# Reading a minibinder interface on a Pseudomonas Knr4/Smi1-like protein

The target is a Knr4/Smi1-like domain-containing protein from Pseudomonas, and this sequence may be one domain of it: MIEMKMMIDKLSGAPALIPGASEEDLELFVQRCQLALLAMPPSEYLELLGVCNGAAENGVFLYSTRRIPFSDCAGETNDFIEMNLNWRDLEWMKDYLVFGESDMDVYVLEMSSKIYQVRDRQAFDNVYYEFSTFNEMVSHMFGFMAVG

The starting design is a minibinder of 90 residues: MDRETEVAEQRALIRRLFHALRTKDPEAEELWRELYRISREDPEFRREFVFYLRHFVERFRENAYAYSPAKREFIERFYERRIRRFLEEQ

The predicted pose of the binder on its target:
């Protein structure tokens, strides 16, 4: 979490960084994920959402607990549940939780293997990176966001 | 080098170009020249390069707000000078 806060601090001043969700909002979010996706969001994702409830920089997007309009630019955050339901129009995506995306990549948990992955957005079978933890994967994602 | 490895390395080079574009990295010009050269000599690579270029442009247009103005301008100018002309030839 300390490394994550340092990465988020480097993004401070970015036009599309959303404040963290309240504990009450996160509790409701967990319940909604269980109902809609039949999945528990990882605890480290919940910790991140408590500090940063969505972000967009350098064409990289972190999904949030709900759609939240950006204050300083056009657009809004991508709702994690809505986005995962959309991804699940593809049947095989039901084994995945998607946490973010870019023009080239999707950032996912493969639930059956418990492996976090960066996969090609256009050709999903291509896996570029694998991580054992959410924090490792999202640090990789924020690395792309933080480049100035 | 076998073909599978070559394709992976070529794809990695495309990804480096897009990362450089997203971050206003001057390396983008050198990467473009190399990718353009490969695309002239390898039709299979050219089809893949065109495929990724079209998706990059589409996503950029949809999500331009997710870039600082300077990065947005850099990508727009690179598109007009390089990408648009190349795609029009395809």
């Amino acid at each position: 979490m300390i490394e994550m806060k340092m990465m988020i601090d480097k993004l401070s001043g970015a036009p599309a960084l959303i404040p963290g969700a309240s504990e009450e909002d996160l509790e409701l979010f967990v319940q909604r994920c269980q109902l809609a996706l039949l999945a528990m969001p990882p605890s480290e994702y919940l910790e991140l959402l408590g500090v940063c409830n969505g972000a967009a920089e350098n064409g990289v997007f972190l999904y949030s607990t709900r759609r939240i309009p950006f204050s300083d630019c056009a657009g809004e955050t991508n709702d994690f549940i809505e986005m995962n339901l959309n991804w699940r129009d593809l049947e095989w995506m039901k084994d995945y939780l998607v946490f973010g995306e870019s023009d080239m990549d999707v950032y996912v948990l493969e639930m059956s293997s418990k492996i976090y992955q960066v996969r090609d957005r256009q050709a999903f079978d291509n896996v570029y990176y694998e991580f054992s933890t959410f924090n490792e994967m999202v640090s990789h994602m924020f690395g792309f966001m933080a480049v100035g | 080098m076998d073909r599978e490895t070559e394709v992976a390395e070529q794809r990695a080079l495309i990804r480096r170009l897009f990362h450089a574009l997203r971050t206003k990295d001057p390396e983008a010009e050198e990467l473009w020249r190399e990718l353009y050269r490969i695309s002239r000599e390898d039709p299979e690579f050219r089809r893949e390069f065109v495929f990724y270029l079209r998706h990059f442009v589409e996503r950029f247009r949809e999500n331009a707000y997710a870039y600082s103005p300077a990065k947005r301008e850099f990508i727009e100018r690179f598109y007009e000078r390089r990408i648009r002309r190349f795609l029009e030839e395809q």

The site consists mostly of strands and loops. At its center is an acidic stretch of the target, with Glu101, Asp103 and Asp105 surrounding the hydrophobic Met104. Nearby lie Asp120, Arg121, Gln122 and Tyr128. The site also takes in a loop at Asn58 and Gly59, an aromatic patch at Phe61 and Phe70, and Phe144 and Val147 near the end of the chain.

The binder lays helix 1 across the target's Met104, Tyr128 and Phe144, while helix 3 faces Asp103 and the stretch from Asp120 to Gln122. The loop after helix 3 covers the target's Phe61 and Asn58, and binder Lys71, on helix 4, reaches the target's C terminus.

All structures and outcomes here are computed predictions, untested by experiment. Each trial makes one or more substitutions in the incumbent, the best design so far, and is judged against it.

## The helices facing the target's Asp105 and Asp120

Trial 1 evaluates R15L/Y52N/N63W for its effect on binding, and the prediction is strongly unfavorable. In the starting design, binder Arg15 forms a salt bridge with the target's Asp105 and lies against Met104 and Tyr128. Binder Tyr52 hydrogen-bonds to the target's Asp120, and binder Asn63 rests on Phe61. Leucine cannot keep the salt bridge, asparagine has less reach than tyrosine, and tryptophan needs much more room than asparagine. The variant cannot be placed reliably on the target, so there are no new contacts to inspect, and any of these substitutions could be responsible.

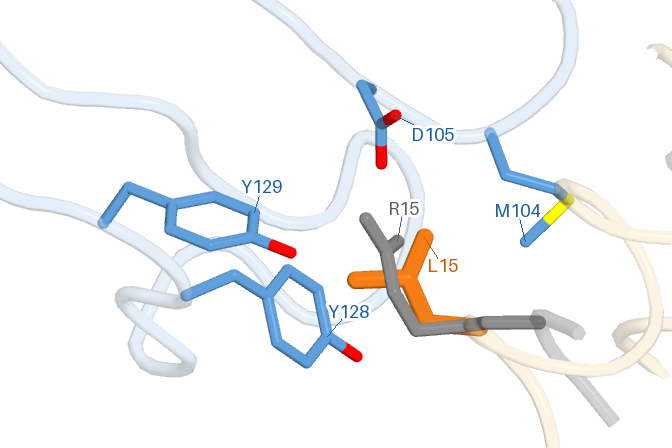
R15L is shown beside the target's Met104, Asp105, Tyr128 and Tyr129, with the old side chain in gray, the new one in orange and target residues in blue. In every panel, a dashed line is a polar contact in that particular model; the text counts only contacts that most of the models share.

Trial 2, D2S/Y52R: a better binder, by prediction. Binder position 2 makes no lasting contact as either aspartate or serine. At position 52, the tyrosine's hydrogen bond to the target's Asp120 gives way to a salt bridge, and the new arginine also hydrogen-bonds to Gln122. A long, positively charged side chain with several hydrogen-bond donors suits a carboxylate sitting beside an amide. That is a plausible source of the gain, although the two substitutions are not tested separately. Both are carried forward in the new incumbent.

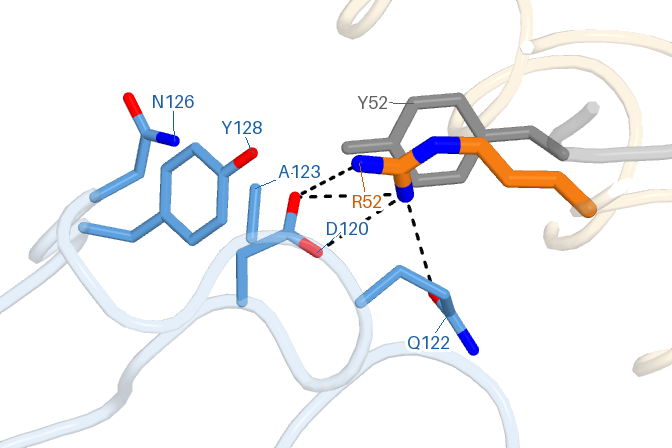
Y52R is shown with the target's Asp120, Gln122, Ala123, Asn126 and Tyr128.

If R52E is introduced, as in trial 3, binding is expected to weaken sharply. Binder Glu52 only grazes the target's Gln122, and the bridge from this position to Asp120 is gone. Binder Arg11 pairs with Asp120 instead, without rescuing the design. Because this substitution comes alone, it supports a useful inference: a negative charge at position 52 is poorly suited to the acidic residue opposite. Arg52 stays.

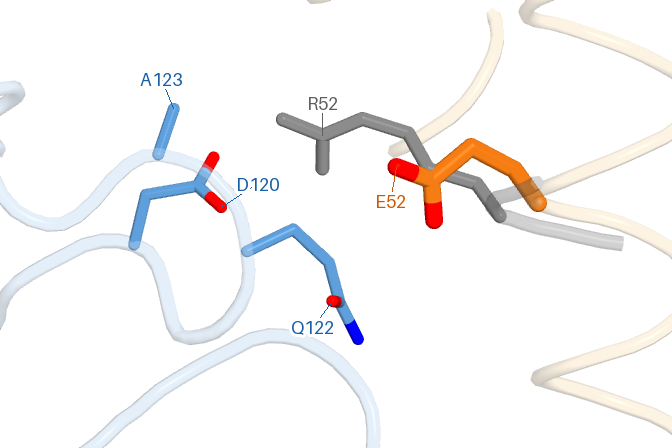
R52E is shown with the target's Asp120, Gln122 and Ala123.

Trial 4 assesses R15Q/R22G, and the computed call is strongly unfavorable. In the incumbent, binder Arg15 pairs with the target's Asp105, while binder Arg22 pairs with Asp103 and hydrogen-bonds to the backbone of Asn58. The variant has no dependable bound arrangement. It removes both positive charges from a face that meets acidic residues, and glycine also tends to destabilize a helix. This trial cannot separate those costs.

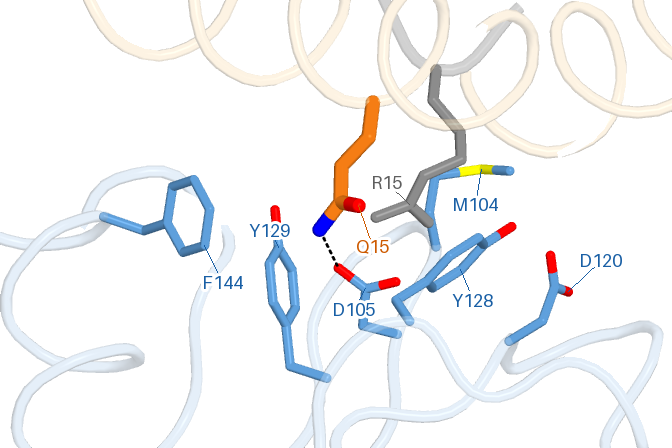
R15Q is shown among target residues including Met104, Asp105, Tyr128 and Phe144.

Trial 5, R11N/N63L: a far worse binder in the prediction. Binder Arg11 only brushes the target's Ala123 and Asn126 in the incumbent, and binder Asn63 leans on Phe61, seemingly a reasonable neighbor for leucine. Even so, no trustworthy complex emerges. The old contacts do not explain so large a loss.

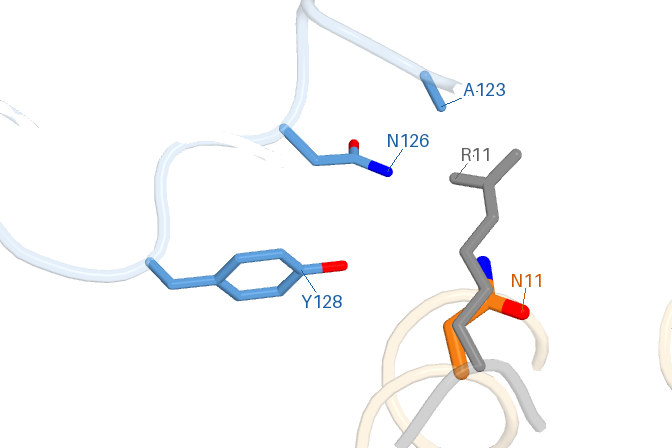
R11N is shown near the target's Ala123, Asn126 and Tyr128.

## From the target's Val147 to the surface around Met104

With T23M introduced in trial 6, predicted binding stays about the same. Binder Thr23 touches the target's Val147, and methionine does likewise. The position apparently has room for a longer nonpolar side chain, but the extra length finds no new partner. The incumbent keeps Thr23.

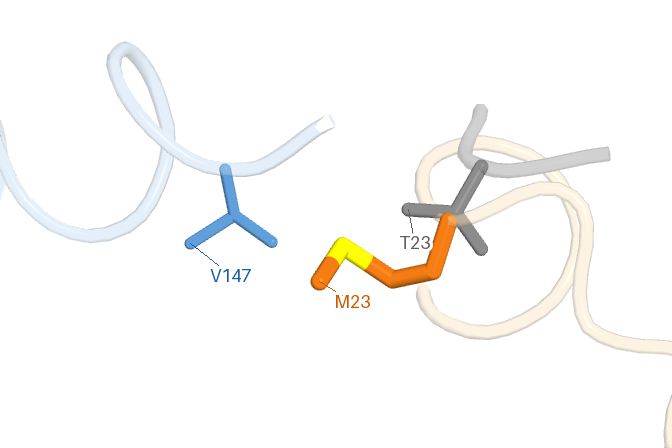
T23M is shown beside the target's Val147.

Trial 7 evaluates R11Q/H55E/Y67S, and the predicted effect is strongly unfavorable. Binder Arg11 is peripheral, but binder His55 hydrogen-bonds to the target's Arg121, Gln122 and the backbone of Asp103, and binder Tyr67 covers Asn58 and Gly59. The variant's position on the target is uncertain. Glutamate would bring negative charge close to Asp103, and serine would give up the ring that covers the target loop. Either could matter, but no substitution is isolated here.

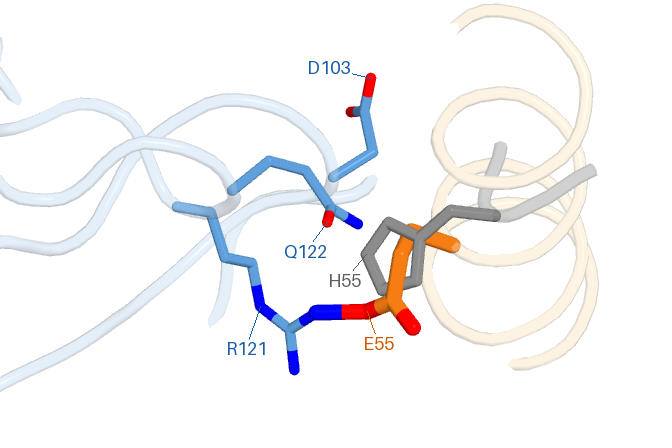
H55E is shown with the target's Asp103, Arg121 and Gln122.

Trial 8, F56I/Y67F: essentially no change in predicted binding. Binder Ile56 meets the target's Asp103 as phenylalanine does, and binder Phe67 still lies over Asn58 and Gly59. Unless opposing effects cancel, this suggests that neither the ring at position 56 nor the hydroxyl at position 67 is essential. Neither substitution is kept.

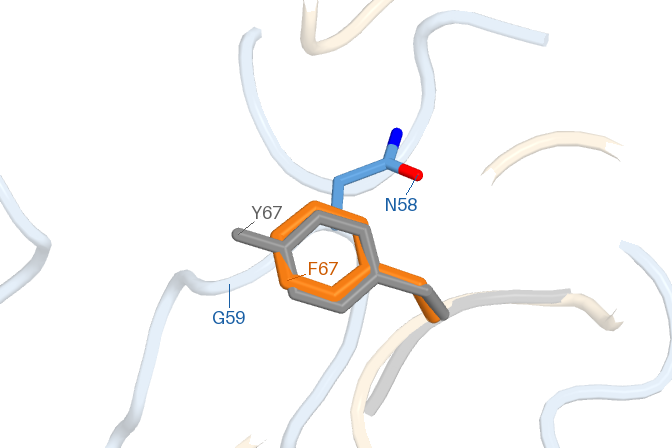
Y67F is shown against the target's Asn58 and Gly59.

If R15Y is introduced, as in trial 9, binding is predicted to improve. Binder Tyr15 replaces the salt bridge to the target's Asp105 with a hydrogen bond, keeps the contacts with Met104 and Tyr128, and extends to Tyr129 and Phe144. Next door, binder Ile14 now reaches Met104 too. This part of the target is largely aromatic and hydrophobic, with a carboxylate alongside. Tyrosine probably suits it because the ring covers the nonpolar surface while the hydroxyl offers Asp105 a partner. A salt bridge can therefore be worth trading away. Tyr15 joins Ser2 and Arg52 in the incumbent.

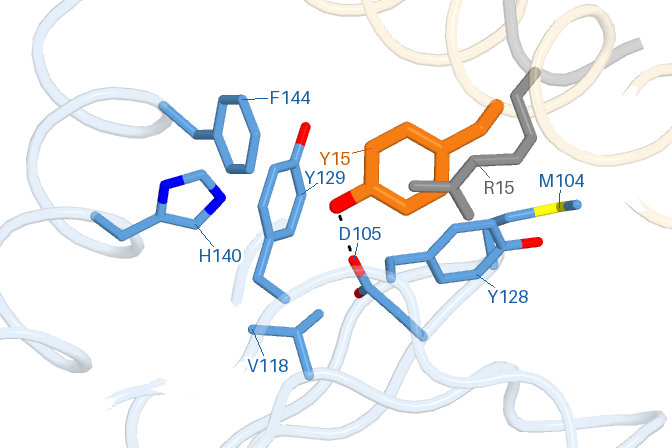
R15Y is shown among target residues including Met104, Asp105, Tyr128, Tyr129 and Phe144.

## Around the target's Asp103

Trial 10 tests R22H/R52Q, and the computed verdict is strongly unfavorable. Binder Arg22 and Arg52 form salt bridges with the target's Asp103 and Asp120, respectively. Histidine and glutamine can still make hydrogen bonds, but they are shorter and carry little or no charge at neutral pH. No reliable complex is obtained, which suggests that polarity alone is not enough at one or both positions.

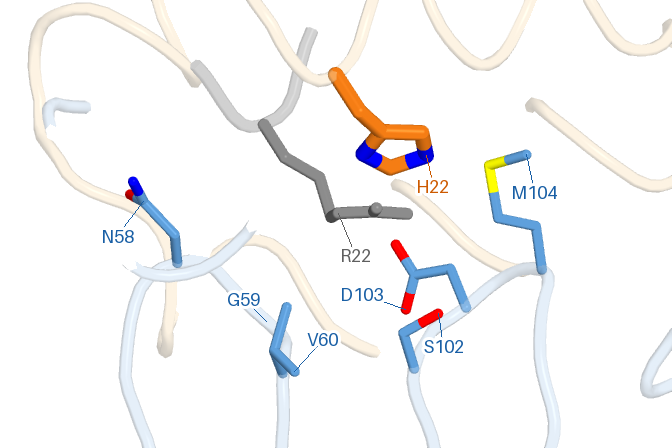
R22H is shown with target residues including Asn58, Gly59, Ser102 and Asp103.

Trial 11, R22A/F56D: a much weaker binder, as modelled. Both binder positions contact the target's Asp103 in the incumbent. Alanine removes that residue's positive partner, and aspartate would put a like charge beside it. An electrostatic mismatch is a reasonable inference, though the variant yields no dependable structure in which to check it.

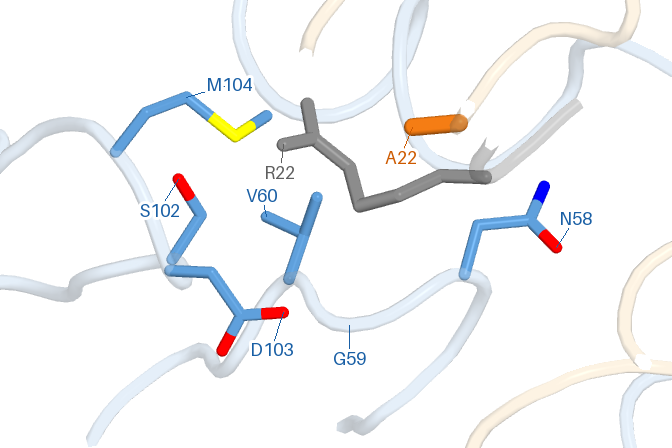
R22A is shown with target residues including Asn58, Val60, Asp103 and Met104.

With F56Y introduced in trial 12, binding is expected to weaken greatly. Binder Tyr56 still touches the target's Asp103, but contacts change on helix 1. Binder Ile14 leaves Met104, and binder Arg22 shifts its packing from Asn58 and Gly59 to Val60, gaining a hydrogen bond to Ser102. Since isoleucine is tolerated in trial 8, position 56 may need a nonpolar side chain, with even an added hydroxyl disturbing how the helices sit. Phe56 stays.

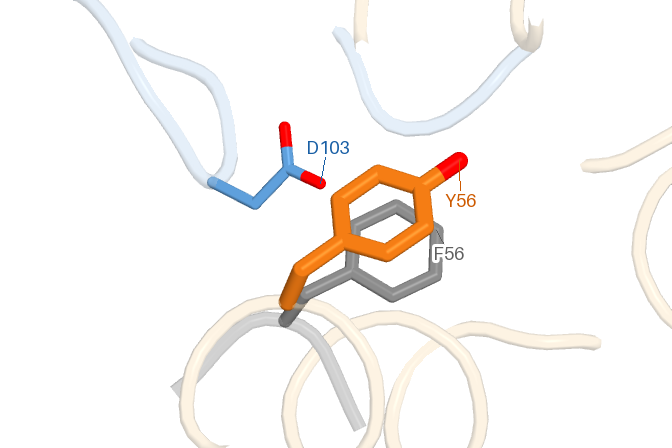
F56Y is shown beside the target's Asp103.

Trial 13 evaluates H55V, and the predicted effect is neutral. Binder His55 hydrogen-bonds to the backbone of the target's Asp103 and lies against Arg121, whereas valine scarcely reaches Asp103. The histidine's contacts seem to add little overall, perhaps because an interface hydrogen bond often just replaces one made to water. The incumbent retains His55.

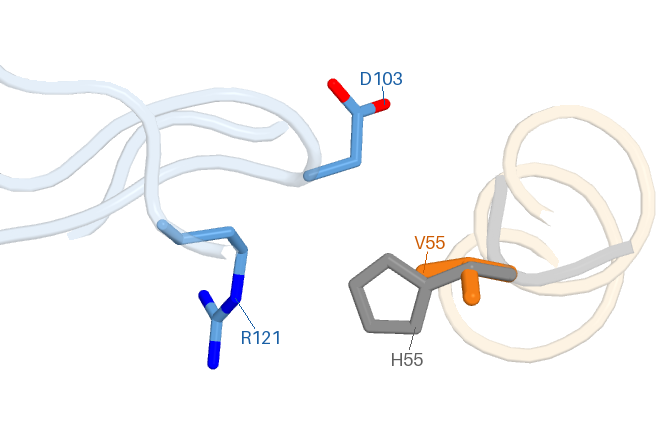
H55V is shown with the target's Asp103 and Arg121.

Trial 14, F18I/H55R/N63L: a far worse binder, by prediction. Binder Ile18 and Leu63 keep their predecessors' contacts with the target's Met104 and Phe61. Binder Arg55 loses the backbone hydrogen bond to Asp103 and brings positive charge close to the target's Arg121. Valine gives up the same bond without evident cost, so repulsion is the likelier problem at this position. However, N63L also appears in the poorly ranked trial 5, and F18I is never tested alone, so the cause remains open.

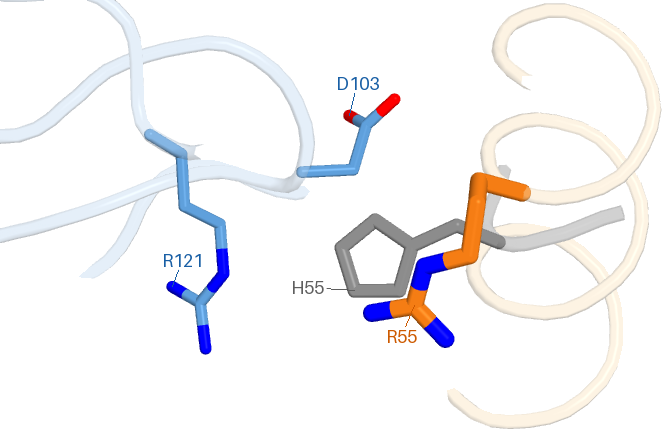
H55R is shown with the target's Asp103 and Arg121.

## The target's Asn58 loop and Phe61 patch

If S68L is introduced, as in trial 15, predicted binding falls steeply. Binder Ser68 makes only glancing contact with the target's Glu57. Leucine reaches the target's Pro15 and gains a backbone hydrogen bond to Glu57, but binder Tyr65 and Ala66 both lose contact with Phe61. The larger side chain appears to gain its local contacts by drawing the binder loop away from that ring. Ser68 stays.

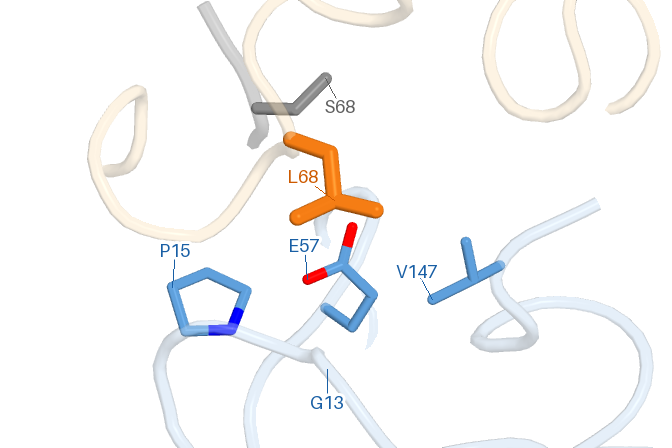
S68L is shown with the target's Gly13, Pro15, Glu57 and Val147.

Trial 16 assesses T23Q, and the computed call is strongly unfavorable. Binder Gln23 exchanges contact with the target's Val147 for a hydrogen bond to the backbone of Phe144. Once again, binder Tyr65 and Ala66 come away from Phe61. Methionine is tolerated at position 23, so length alone is an unlikely cause. The polar amide may instead favor a shifted fit, at the expense of the loop. Thr23 stays.

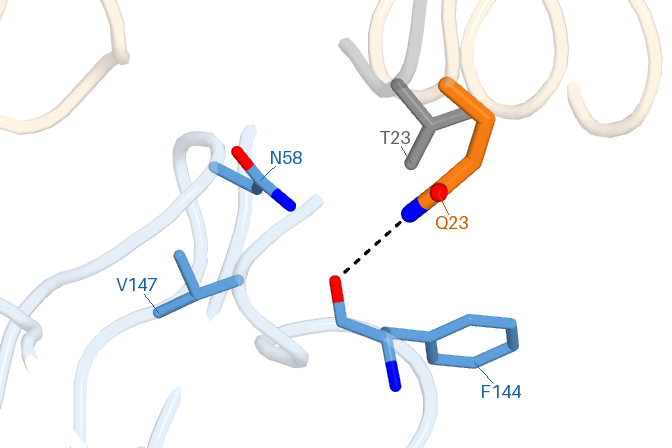
T23Q is shown with the target's Asn58, Phe144 and Val147.

Trial 17, F18H/L21I/Y65F: a better binder in the prediction. Binder His18 preserves the contact with the target's Met104 and adds a hydrogen bond to Asp103, a sensible role for a polar ring where hydrophobic and acidic surfaces meet. Binder position 21 has no persistent target contact before or after. Binder Phe65 covers the same target residues as tyrosine: Phe61, Phe70, Cys73, Ala74 and Gly75. Elsewhere, binder Lys71 gains a salt bridge with Glu57 and binder Thr23 reaches Asn58, while binder Phe56 loses touch with Asp103. The gain belongs to the three substitutions together, and all are carried forward.

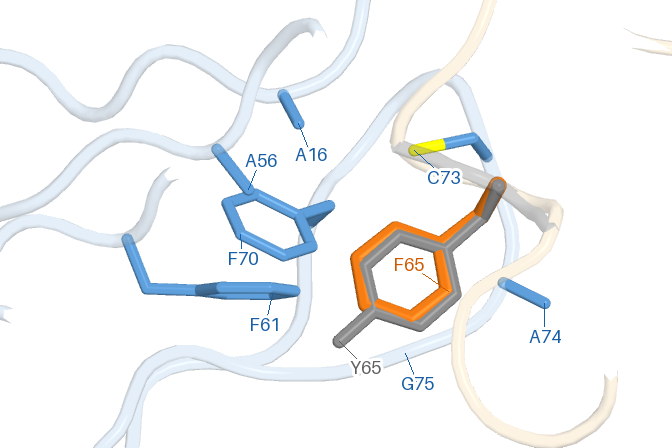
Y65F is shown with target residues including Phe61, Phe70, Cys73, Ala74 and Gly75.

## The whole interface

The best design overall carries D2S/R15Y/F18H/L21I/Y52R/Y65F. It is predicted to bind far better than the starting design, and its interface is modelled with confidence.

Its sequence is: MSRETEVAEQRALIYRLHHAIRTKDPEAEELWRELYRISREDPEFRREFVFRLRHFVERFRENAFAYSPAKREFIERFYERRIRRFLEEQ

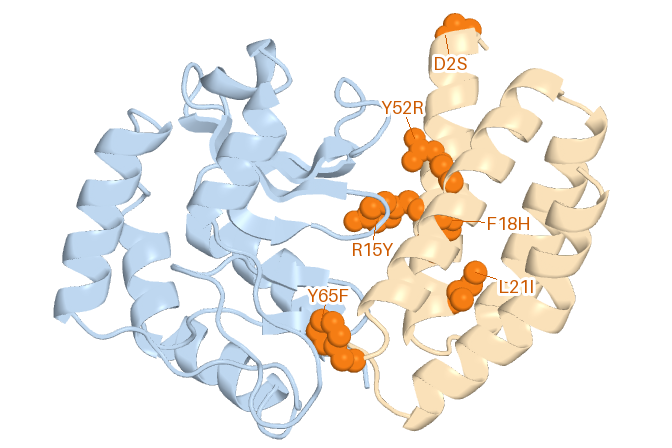
The final complex is shown with the target in pale blue, the binder in pale orange and the side chains that differ from the start as orange spheres.

The predictions favor positive charges placed opposite particular acids on the target. The clearest case is binder Arg52 against Asp120. Binder Arg22 against Asp103 also looks important, although it is only ever replaced alongside other residues. Binder Arg59 and Lys71 pair with the target's Glu101 and Glu57, but no trial tests them.

Around the target's Met104, the predictions favor rings that can also hydrogen-bond: tyrosine at binder position 15 and, less certainly, histidine at 18. In the binder loop, they favor keeping an aromatic residue at 65 and the small Ala66 seated on the target's Phe61. There is some latitude elsewhere in the binder, with methionine tolerated at 23, valine at 55, and isoleucine at 56 together with phenylalanine at 67.

The predictions argue against glutamate at binder position 52, tyrosine at 56, glutamine at 23 and leucine at 68. Charged residues at 55, aspartate at 56 and large hydrophobic residues at 63 are also suspect, on the weaker evidence of combined substitutions. Across this site, the favored designs add contacts while keeping the bridges to the target's Asp103 and Asp120 and the loop's hold on Phe61.